# Side-chain replacements in a minibinder against a bacterial DUF255 protein

The target is a bacterial DUF255 domain-containing protein, and the sequence used may represent a single domain of it. The binder is a helical minibinder of 81 residues. All structures and binding effects described here are computational predictions, not experimental measurements.

Target sequence: MKYIVLTLLLISSLWSVELGWSDDYEASLKVAQKENKNLYILITSSTCGWCKKFKNTTLQDKEVLKMLNEKYILVHLDRDIDDFPSWMKVKSVPRHYFVTAKGKEIFTFLGYWDSLDFKSFLGDVEEKIKQDIK

Starting binder sequence: SKKMIRALEPLLKQAIYMYEDGEDWEEDLKMLEEMISEVFGLDEDEVKEQFSGVKTKEDFKKLLEAIIRMLEELIKEEEEQ

Modelled complex:
């Protein structure tokens, strides 16, 4: 019993250390400001089949994760549980937001995107950011 | 235009995914309505009214077939310009 409880705690601890994803929008804004990065925010629900597919396919692509981690603070929010700013009018999921460290929307889109299309889209988002900086 | 093609392609692919692998046609219909509204700049309530005749999974699959054909033609036309 003692060793079983210790083993479960170790497994649980490893599962809870998921690097790169926050579930706190307001705290993530502060981290983004400190690191001088924008935010990528993925909004899902517990019953969303396309959200599960996105997490299990596109977000398992190492190149996608590299592109995201290089430029963004990563945030995952549950539509039905978590708080987000009132301007985020989330209905259908998965919903994707790119947001500045000051909380201003850069871009948003809806739905499941496979790895190829998501990587192409990330390139477009980066071009928009460059043009806006001028 | 390249900007229009990049808006149409994700909608087309999502419609194909829904047709082939969709598990919840009622939720998929809501998402499709919202995506169409966003891509074409249409009022969401008007899009919902246009699709109000969809009452079954089979109705939804027929809608998806029509949407897929329409989007494929639109993308082809944009590529030829």
């Amino acid at each position: 019993m003692k060793y079983i409880v210790l083993t479960l705690l170790l497994i649980s601890s490893l599962w809870s250390v998921e690097l790169g994803w926050s579930d706190d929008y307001e705290a993530s804004l502060k981290v983004a400001q400190k690191e001088n990065k924008n935010l990528y925010i993925l909004i899902t629900s517990s019953t969303c089949g396309w959200c599960k597919k996105f997490k299990n396919t596109t977000l398992q692509d190492k190149e996608v994760l590299k592109m995201l981690n290089e430029k963004y603070i990563l945030v995952h929010l549950d539509r039905d549980i978590d708080d987000f700013p009132s301007w985020m009018k989330v209905k259908s999921v998965p919903r994707h937001y790119f947001v500045t460290a000051k909380g201003k929307e850069i871009f948003t889109f809806l739905g499941y995107w496979d790895s190829l299309d998501f990587k192409s889209f990330l390139g477009d988002v980066e071009e928009k950011i460059k043009q806006d900086i001028k | 235009s390249k900007k229009m093609i990049r808006a149409l392609e994700p909608l087309l692919k999502q419609a194909i995914y829904m047709y082939e692998d969709g598990e919840d046609w009622e939720e998929d219909l809501k998402m499709l309505e919202e995506m169409i509204s966003e891509v074409f700049g249409l009022d969401e309530d008007e899009v919902k009214e246009q699709f109000s005749g969809v009452k079954t999974k089979e109705d939804f699959k027929k809608l998806l077939e029509a949407i897929i054909r329409m989007l494929e033609e639109l993308i082809k036309e944009e590529e030829e310009q």

The site on the target combines aromatic and aliphatic side chains (Trp50, Leu110, Tyr112, Trp113 and Phe121) with basic ones (Lys53, Lys91 and Arg95) and acidic ones (Asp114, Asp117 and Asp124). Its loops include Lys91 to Val93 and Gly111 to Asp114.

In the starting model, binder helix 1 runs from target Asp124 past Trp113 and Tyr112 to Trp50 and Lys53. Helix 2 lies against target Trp50, Ser92, Arg95 and Leu110, and Glu44 in helix 3 pairs with target Lys91. Each variant below carries one replacement, is built on the best design so far and is compared with it.

## Lys30 to Ala

Lys30 in binder helix 2 is changed to Ala, and the predicted outcome is an improvement in binding. Both side chains only graze target Ser92, so local contacts do not explain the gain. Farther away, binder Lys13 and Gln14 come to pack against target Trp113. Alanine favors helical structure and removes a positive charge near a basic part of the target, and either effect could help the binder settle. The replacement is kept, and this variant becomes the best design so far.

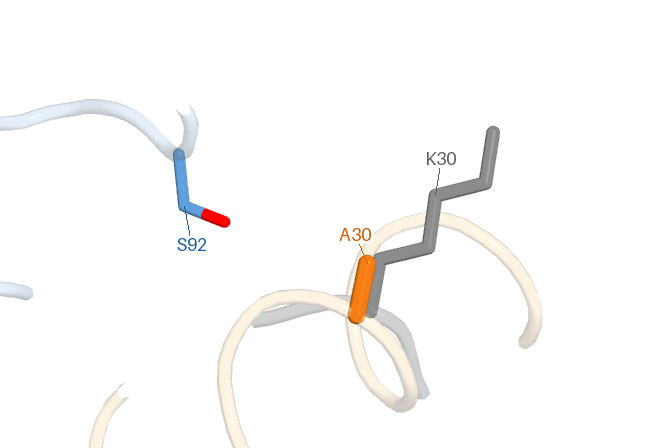
Binder Lys30 to Ala beside target Ser92, with the old side chain in gray, the new one in orange and the target in blue. Dashes in these pictures mark polar contacts in a single prediction; only those that persist from model to model count as bonds in the text.

## Gln14 to Thr

Given Gln14 to Thr in binder helix 1, the model expects diminished binding. Gln14 forms a hydrogen bond to the backbone of target Tyr112 and packs against target Trp113, whereas Thr holds no lasting contact with the target. Threonine is also polar, but it is probably too short to reach the loop backbone. Gln14 is retained.

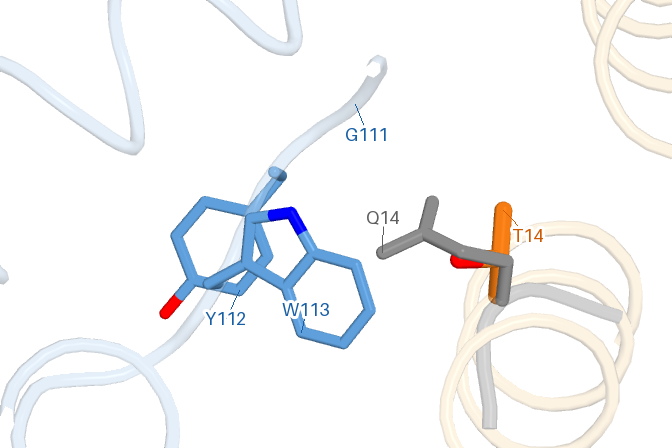
Binder Gln14 to Thr, with target Gly111, Tyr112 and Trp113.

## Gly22 to Met

If Gly22, in the loop between binder helices 1 and 2, were replaced with Met, binding would be expected to suffer. Gly22 brushes target Trp50, while Met finds no stable partner. New packing of binder Pro10 on target Phe121 and of binder Met31 on target Gly111 does not compensate. Glycine can adopt backbone angles that are unfavorable for other residues, and the turn may depend on that freedom. The variant is set aside.

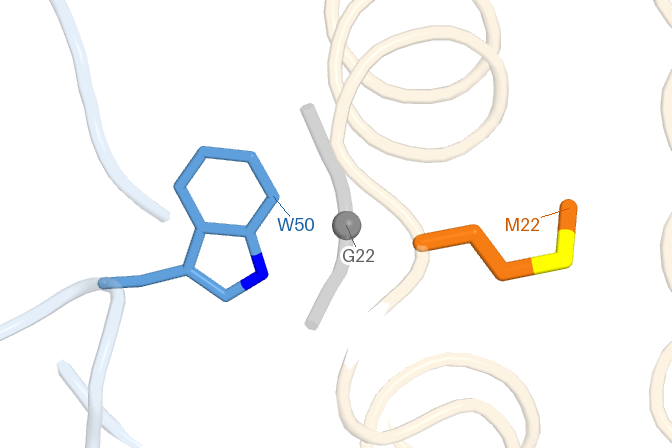
Binder Gly22 to Met, with target Trp50.

## Ala7 to Arg

Ala7 to Arg in binder helix 1 is expected to leave affinity for the target about the same. Neither residue makes a persistent contact with the target. The long, charged side chain presumably stays in solvent, where it is tolerated but has little to add. The replacement is not carried forward.

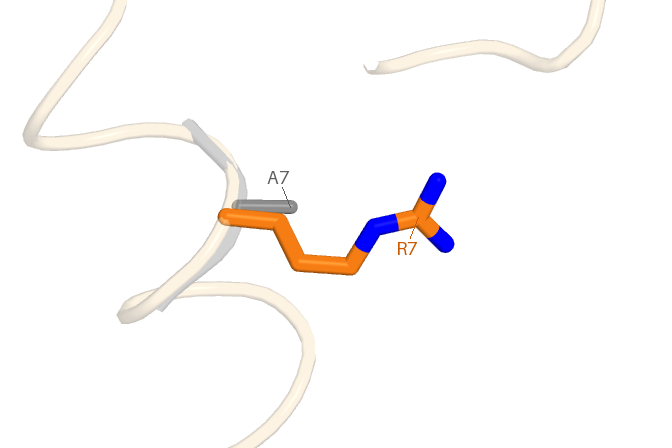
Binder Ala7 to Arg, with no target residue near enough to be drawn.

## Gln14 to Leu

Incorporating Gln14 to Leu in binder helix 1 is predicted to reduce affinity. Leu only skims target Gly111 and Tyr112, giving up both the backbone hydrogen bond and the packing on target Trp113. Binder Lys13 also leaves Trp113, although binder Met35 now packs there and binder Pro10 reaches target Phe121.

Leucine has more reach than threonine but no polar group. Together, the two variants suggest that this position needs both length and the ability to form a hydrogen bond. Gln14 stays.

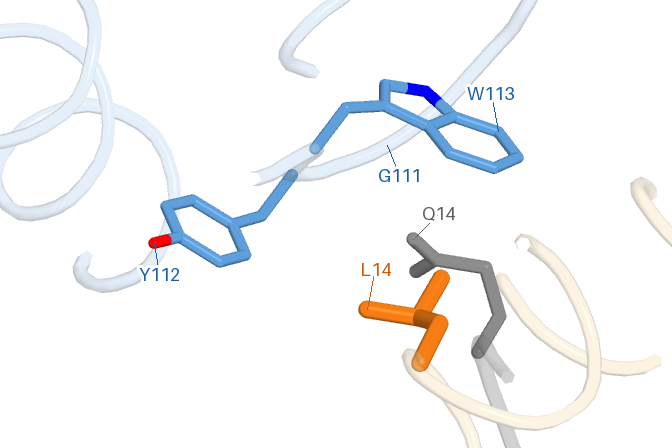
Binder Gln14 to Leu, with target Gly111, Tyr112 and Trp113.

## Gly22 to Ile

Gly22 in the binder loop is changed to Ile, and the computed outcome is a decline in binding. Like Met, Ile makes no steady contact with the target, and binder Pro10 and Met31 again gain packing on target Phe121 and Gly111, respectively. This time the neighboring binder Asp21 also stops packing on target Trp50. A similar result with flexible and branched side chains supports the inference that the turn accommodates bulk poorly. Gly22 is retained.

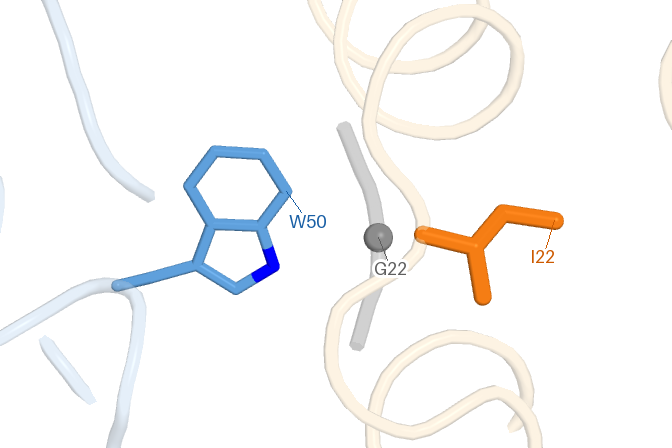
Binder Gly22 to Ile, with target Trp50.

## Met35 to Ile

With Met35 to Ile in binder helix 2, the model expects essentially unaltered binding. Both residues pack against target Leu110, so one hydrophobic side chain appears to stand in for the other. Binder Tyr17 gains packing on target Trp113 and a hydrogen bond to the backbone of target Asp114, without a net benefit. The best design so far keeps Met35.

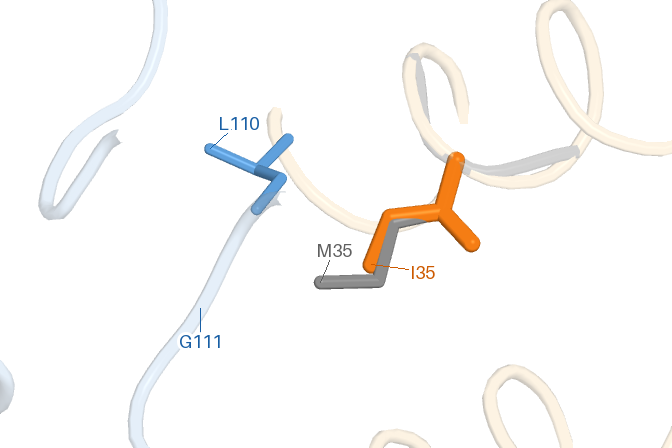
Binder Met35 to Ile, with target Leu110 and Gly111.

## Met4 to Arg

If Met4, near the start of binder helix 1, were replaced with Arg, predicted binding would be largely untouched. Neither side chain engages the target in a sustained way, which probably explains the tolerance for a new charge. Binder Lys13 loses its packing on target Trp113 at no evident cost. The replacement is not adopted.

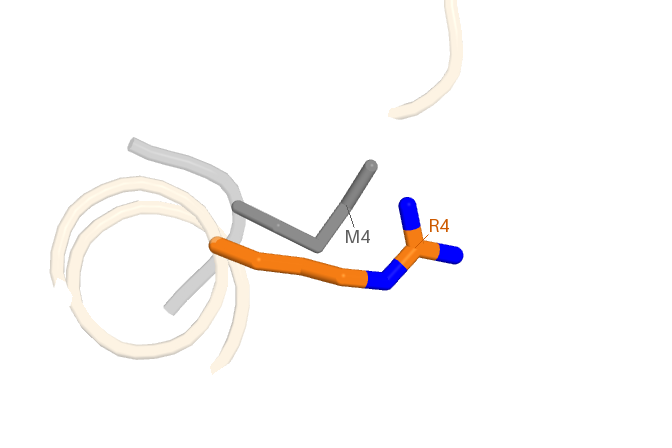
Binder Met4 to Arg, with no target residue near enough to be drawn.

## Leu32 to Val

Leu32 to Val in binder helix 2 is expected to leave affinity roughly intact. The position has no stable target contact with either residue. The adjacent binder Met31 trades packing on target Leu110 for packing on target Gly111, and binder Pro10 gains contact with target Phe121. The smaller side chain seems to rearrange the interface a little without strengthening it. Leu32 remains.

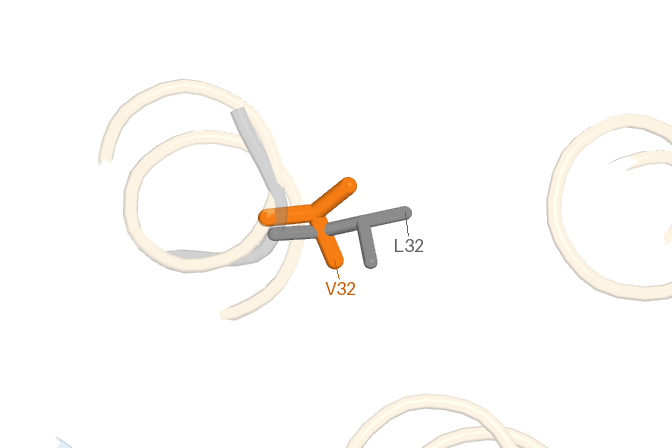
Binder Leu32 to Val, with no target residue near enough to be drawn.

## Glu34 to Met

Incorporating Glu34 to Met in binder helix 2 is predicted to reduce affinity sharply. Glu34 forms a salt bridge with target Arg95, makes hydrogen bonds to both the backbone and the side chain of target Ser92, and packs on target Lys91 and Leu110. Met preserves only the packing on Leu110. The salt bridge between binder Glu44 and target Lys91 also disappears, while binder Pro10 gains packing on target Phe121.

Methionine has a similar length, so the loss most likely reflects the missing carboxylate, which suits this basic patch rich in hydrogen-bond donors. The variant is discarded.

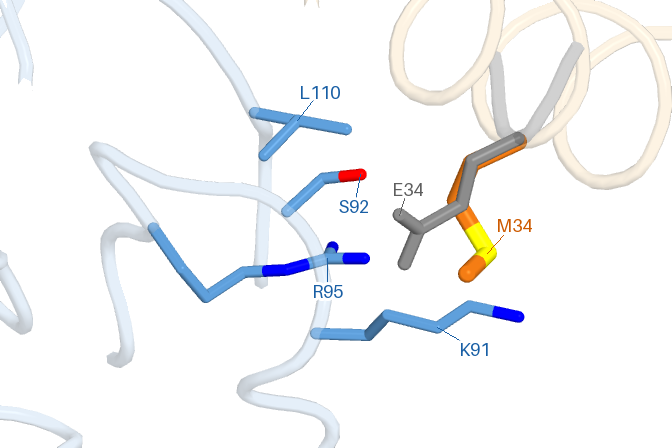
Binder Glu34 to Met, with target Lys91, Ser92, Arg95 and Leu110.

## Met35 to Gln

Met35 in binder helix 2 is changed to Gln, and the predicted outcome is no appreciable change in binding. Gln still packs on target Leu110 and adds a hydrogen bond to its backbone, while binder Lys13 loses packing on target Trp113. The new bond may do little more than repay the cost of removing an amide from water. Met, Ile and Gln all cover Leu110 and fare alike, which suggests that several chemistries can serve here. Met35 is kept.

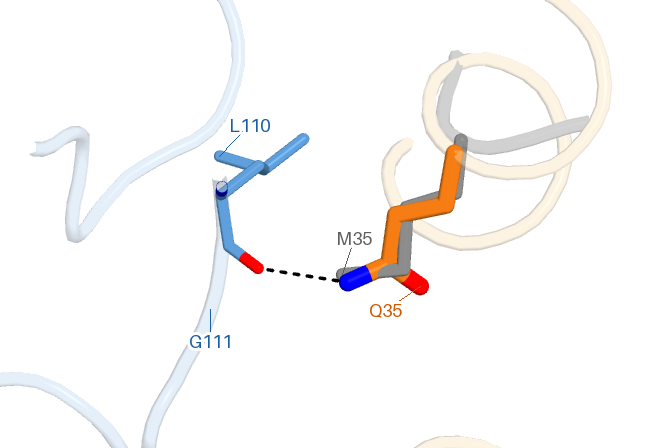
Binder Met35 to Gln, with target Leu110 and Gly111.

## Tyr17 to Glu

Given Tyr17 to Glu in binder helix 1, the model expects weaker binding. Tyr17 packs on target Trp50 and Tyr112 and forms a hydrogen bond with target Asp114. Glu still touches both aromatic residues and exchanges the hydrogen bond for a salt bridge with target Lys53. Elsewhere, binder Lys13 leaves target Trp113, binder Met35 packs on it, and binder Pro10 meets target Phe121.

A plausible reading is that a carboxylate is poorly placed against aromatic rings and near the acidic Asp114 and Asp117 of the target, and that the salt bridge cannot offset this. Tyr17 stays.

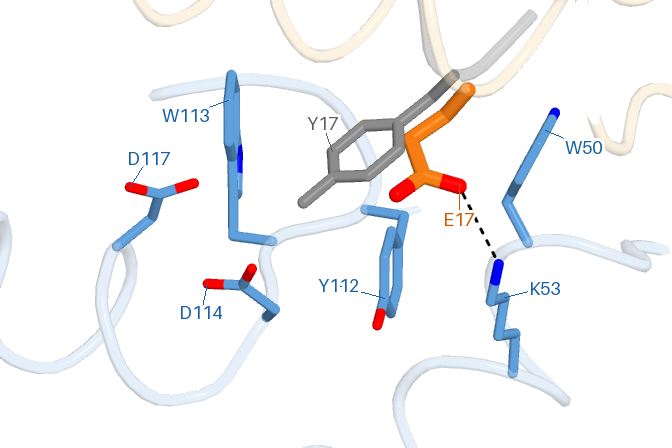
Binder Tyr17 to Glu, with target Trp50, Lys53, Tyr112, Trp113, Asp114 and Asp117.

## Glu34 to His

If Glu34 in binder helix 2 were replaced with His, binding would be expected to be severely compromised. His packs on target Leu110 but loses the interactions with target Lys91, Ser92 and Arg95. Binder Pro10 again gains packing on target Phe121, to no avail.

Binder Glu44 keeps its salt bridge in this variant, so the large decline does not require that secondary loss. Histidine is polar but lacks a negative charge, and the result points once more to the carboxylate. Glu34 is retained.

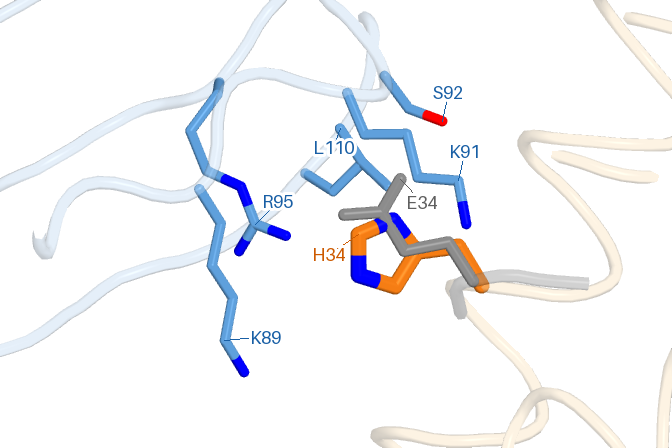
Binder Glu34 to His, with target Lys89, Lys91, Ser92, Arg95 and Leu110.

## Tyr17 to Met

Tyr17 to Met in binder helix 1 is expected to leave affinity about where it is. Met maintains packing on target Trp50 and Tyr112 but has no hydrogen bond to target Asp114. Binder Asp21 loses its packing on target Trp50 and its salt bridge with target Lys53, and binder Lys13 comes off target Trp113.

Both Met and Glu give up the bond to Asp114, yet only Glu lowers predicted binding. This implies that an uncharged, largely hydrophobic side chain matters more here than the tyrosine hydroxyl or ring. The replacement is not carried forward.

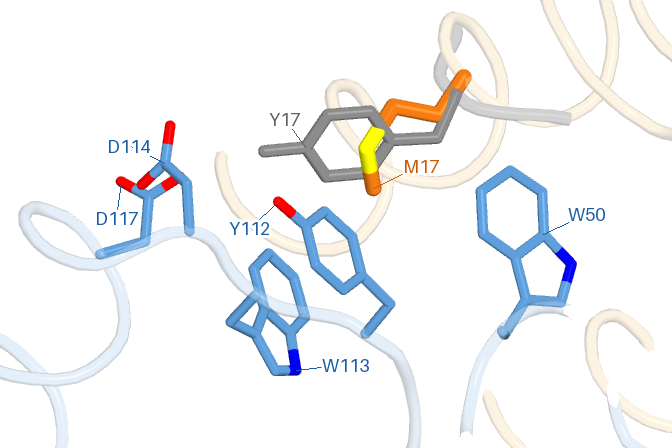
Binder Tyr17 to Met, with target Trp50, Tyr112, Trp113, Asp114 and Asp117.

## Pro10 to Asn

Incorporating Pro10 to Asn in binder helix 1 is predicted to boost affinity. Asn packs on target Trp113, as Pro does, and binder Arg6, about one turn earlier, gains a hydrogen bond to target Ser120. Proline lacks the backbone NH that would normally bond to the residue four positions before it. Restoring that group may regularize the helix and position Arg6 more favorably, although no other residue is tested here to separate backbone from side-chain effects. This variant, carrying Ala30 and Asn10, becomes the best design so far.

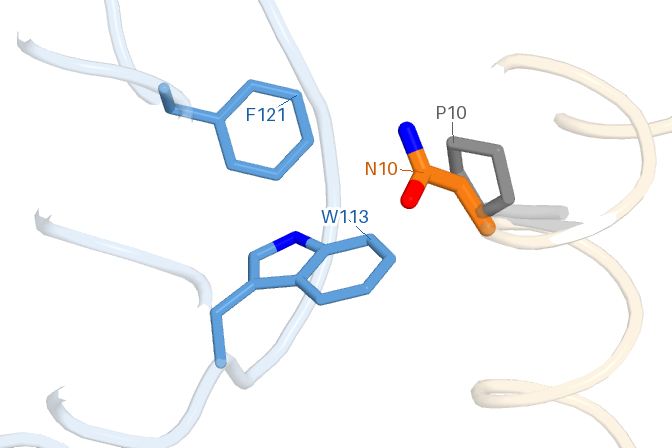
Binder Pro10 to Asn, with target Trp113 and Phe121.

## Lys13 to Gln

Lys13 in binder helix 1 is changed to Gln, and the computed outcome is little or no change in binding. Lys13 packs on target Trp113 and Asp117 and forms a salt bridge with the latter, whereas Gln keeps only the packing on Trp113. Binder Met31 also loses its packing on target Trp50. The salt bridge may be worth little because water competes well for charged groups at a protein surface. Lys13 is kept.

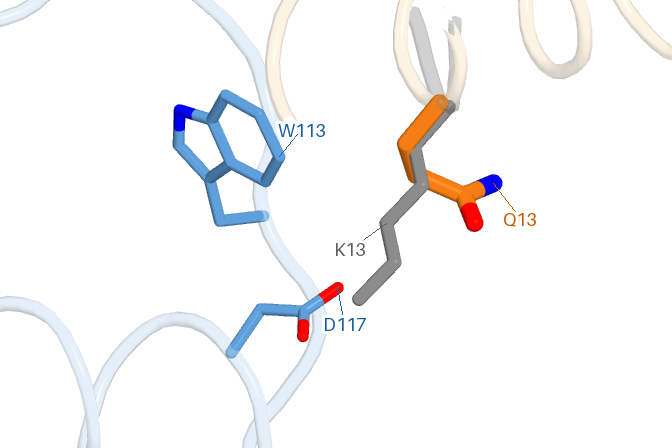
Binder Lys13 to Gln, with target Trp113 and Asp117.

## The resulting design

The best design overall combines Lys30 to Ala with Pro10 to Asn. Its predicted binding is far better than that of the starting binder, and its interface is modelled with confidence.

Final binder sequence: SKKMIRALENLLKQAIYMYEDGEDWEEDLAMLEEMISEVFGLDEDEVKEQFSGVKTKEDFKKLLEAIIRMLEELIKEEEEQ

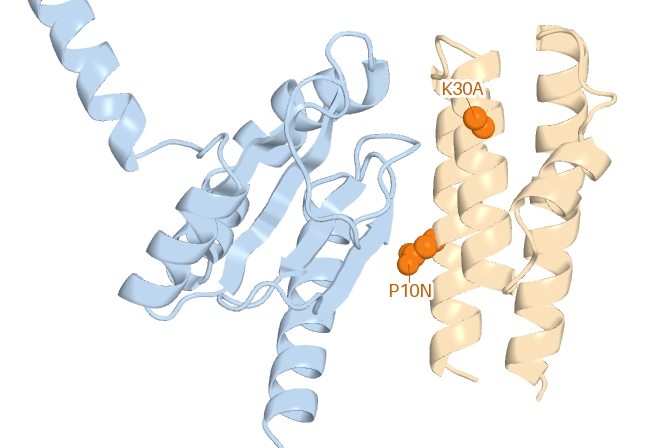
The final complex, with the target in pale blue, the binder in pale orange and the side chains that differ from the start as orange spheres.

## What the predictions favor against this target

The clearest preference is for a carboxylate at binder position 34, where Glu engages target Ser92 and Arg95. Position 14 favors a long polar side chain such as Gln, able to reach the backbone of target Tyr112 while resting on Trp113. Position 17 favors an uncharged, largely hydrophobic residue, Tyr or Met, against target Trp50 and Tyr112. Position 35 covers target Leu110 about equally well with Met, Ile or Gln, and position 13 rests on target Trp113 with either Lys or Gln.

The final model also has binder Asp21, Asp28 and Met31 around target Trp50, binder Arg6 at target Ser120 and Asp124, and binder Glu38 and Glu44 paired with target Arg95 and Lys91, respectively. None of these binder residues is replaced, so their individual importance is untested.

The predictions favor Asn over Pro at binder position 10 and Ala over Lys at position 30, possibly through the shape and seating of the helices. They argue against removing the carboxylate at 34, placing a short or nonpolar side chain at 14, introducing a negative charge at 17, and putting a bulky residue in place of Gly22. The replacements at 4, 7 and 32, which lack steady target contacts, offer no predicted gain. An added contact is not a reliable sign of progress either, since new packing on target Phe121 and a new salt bridge to target Lys53 both appear in variants predicted to bind less well.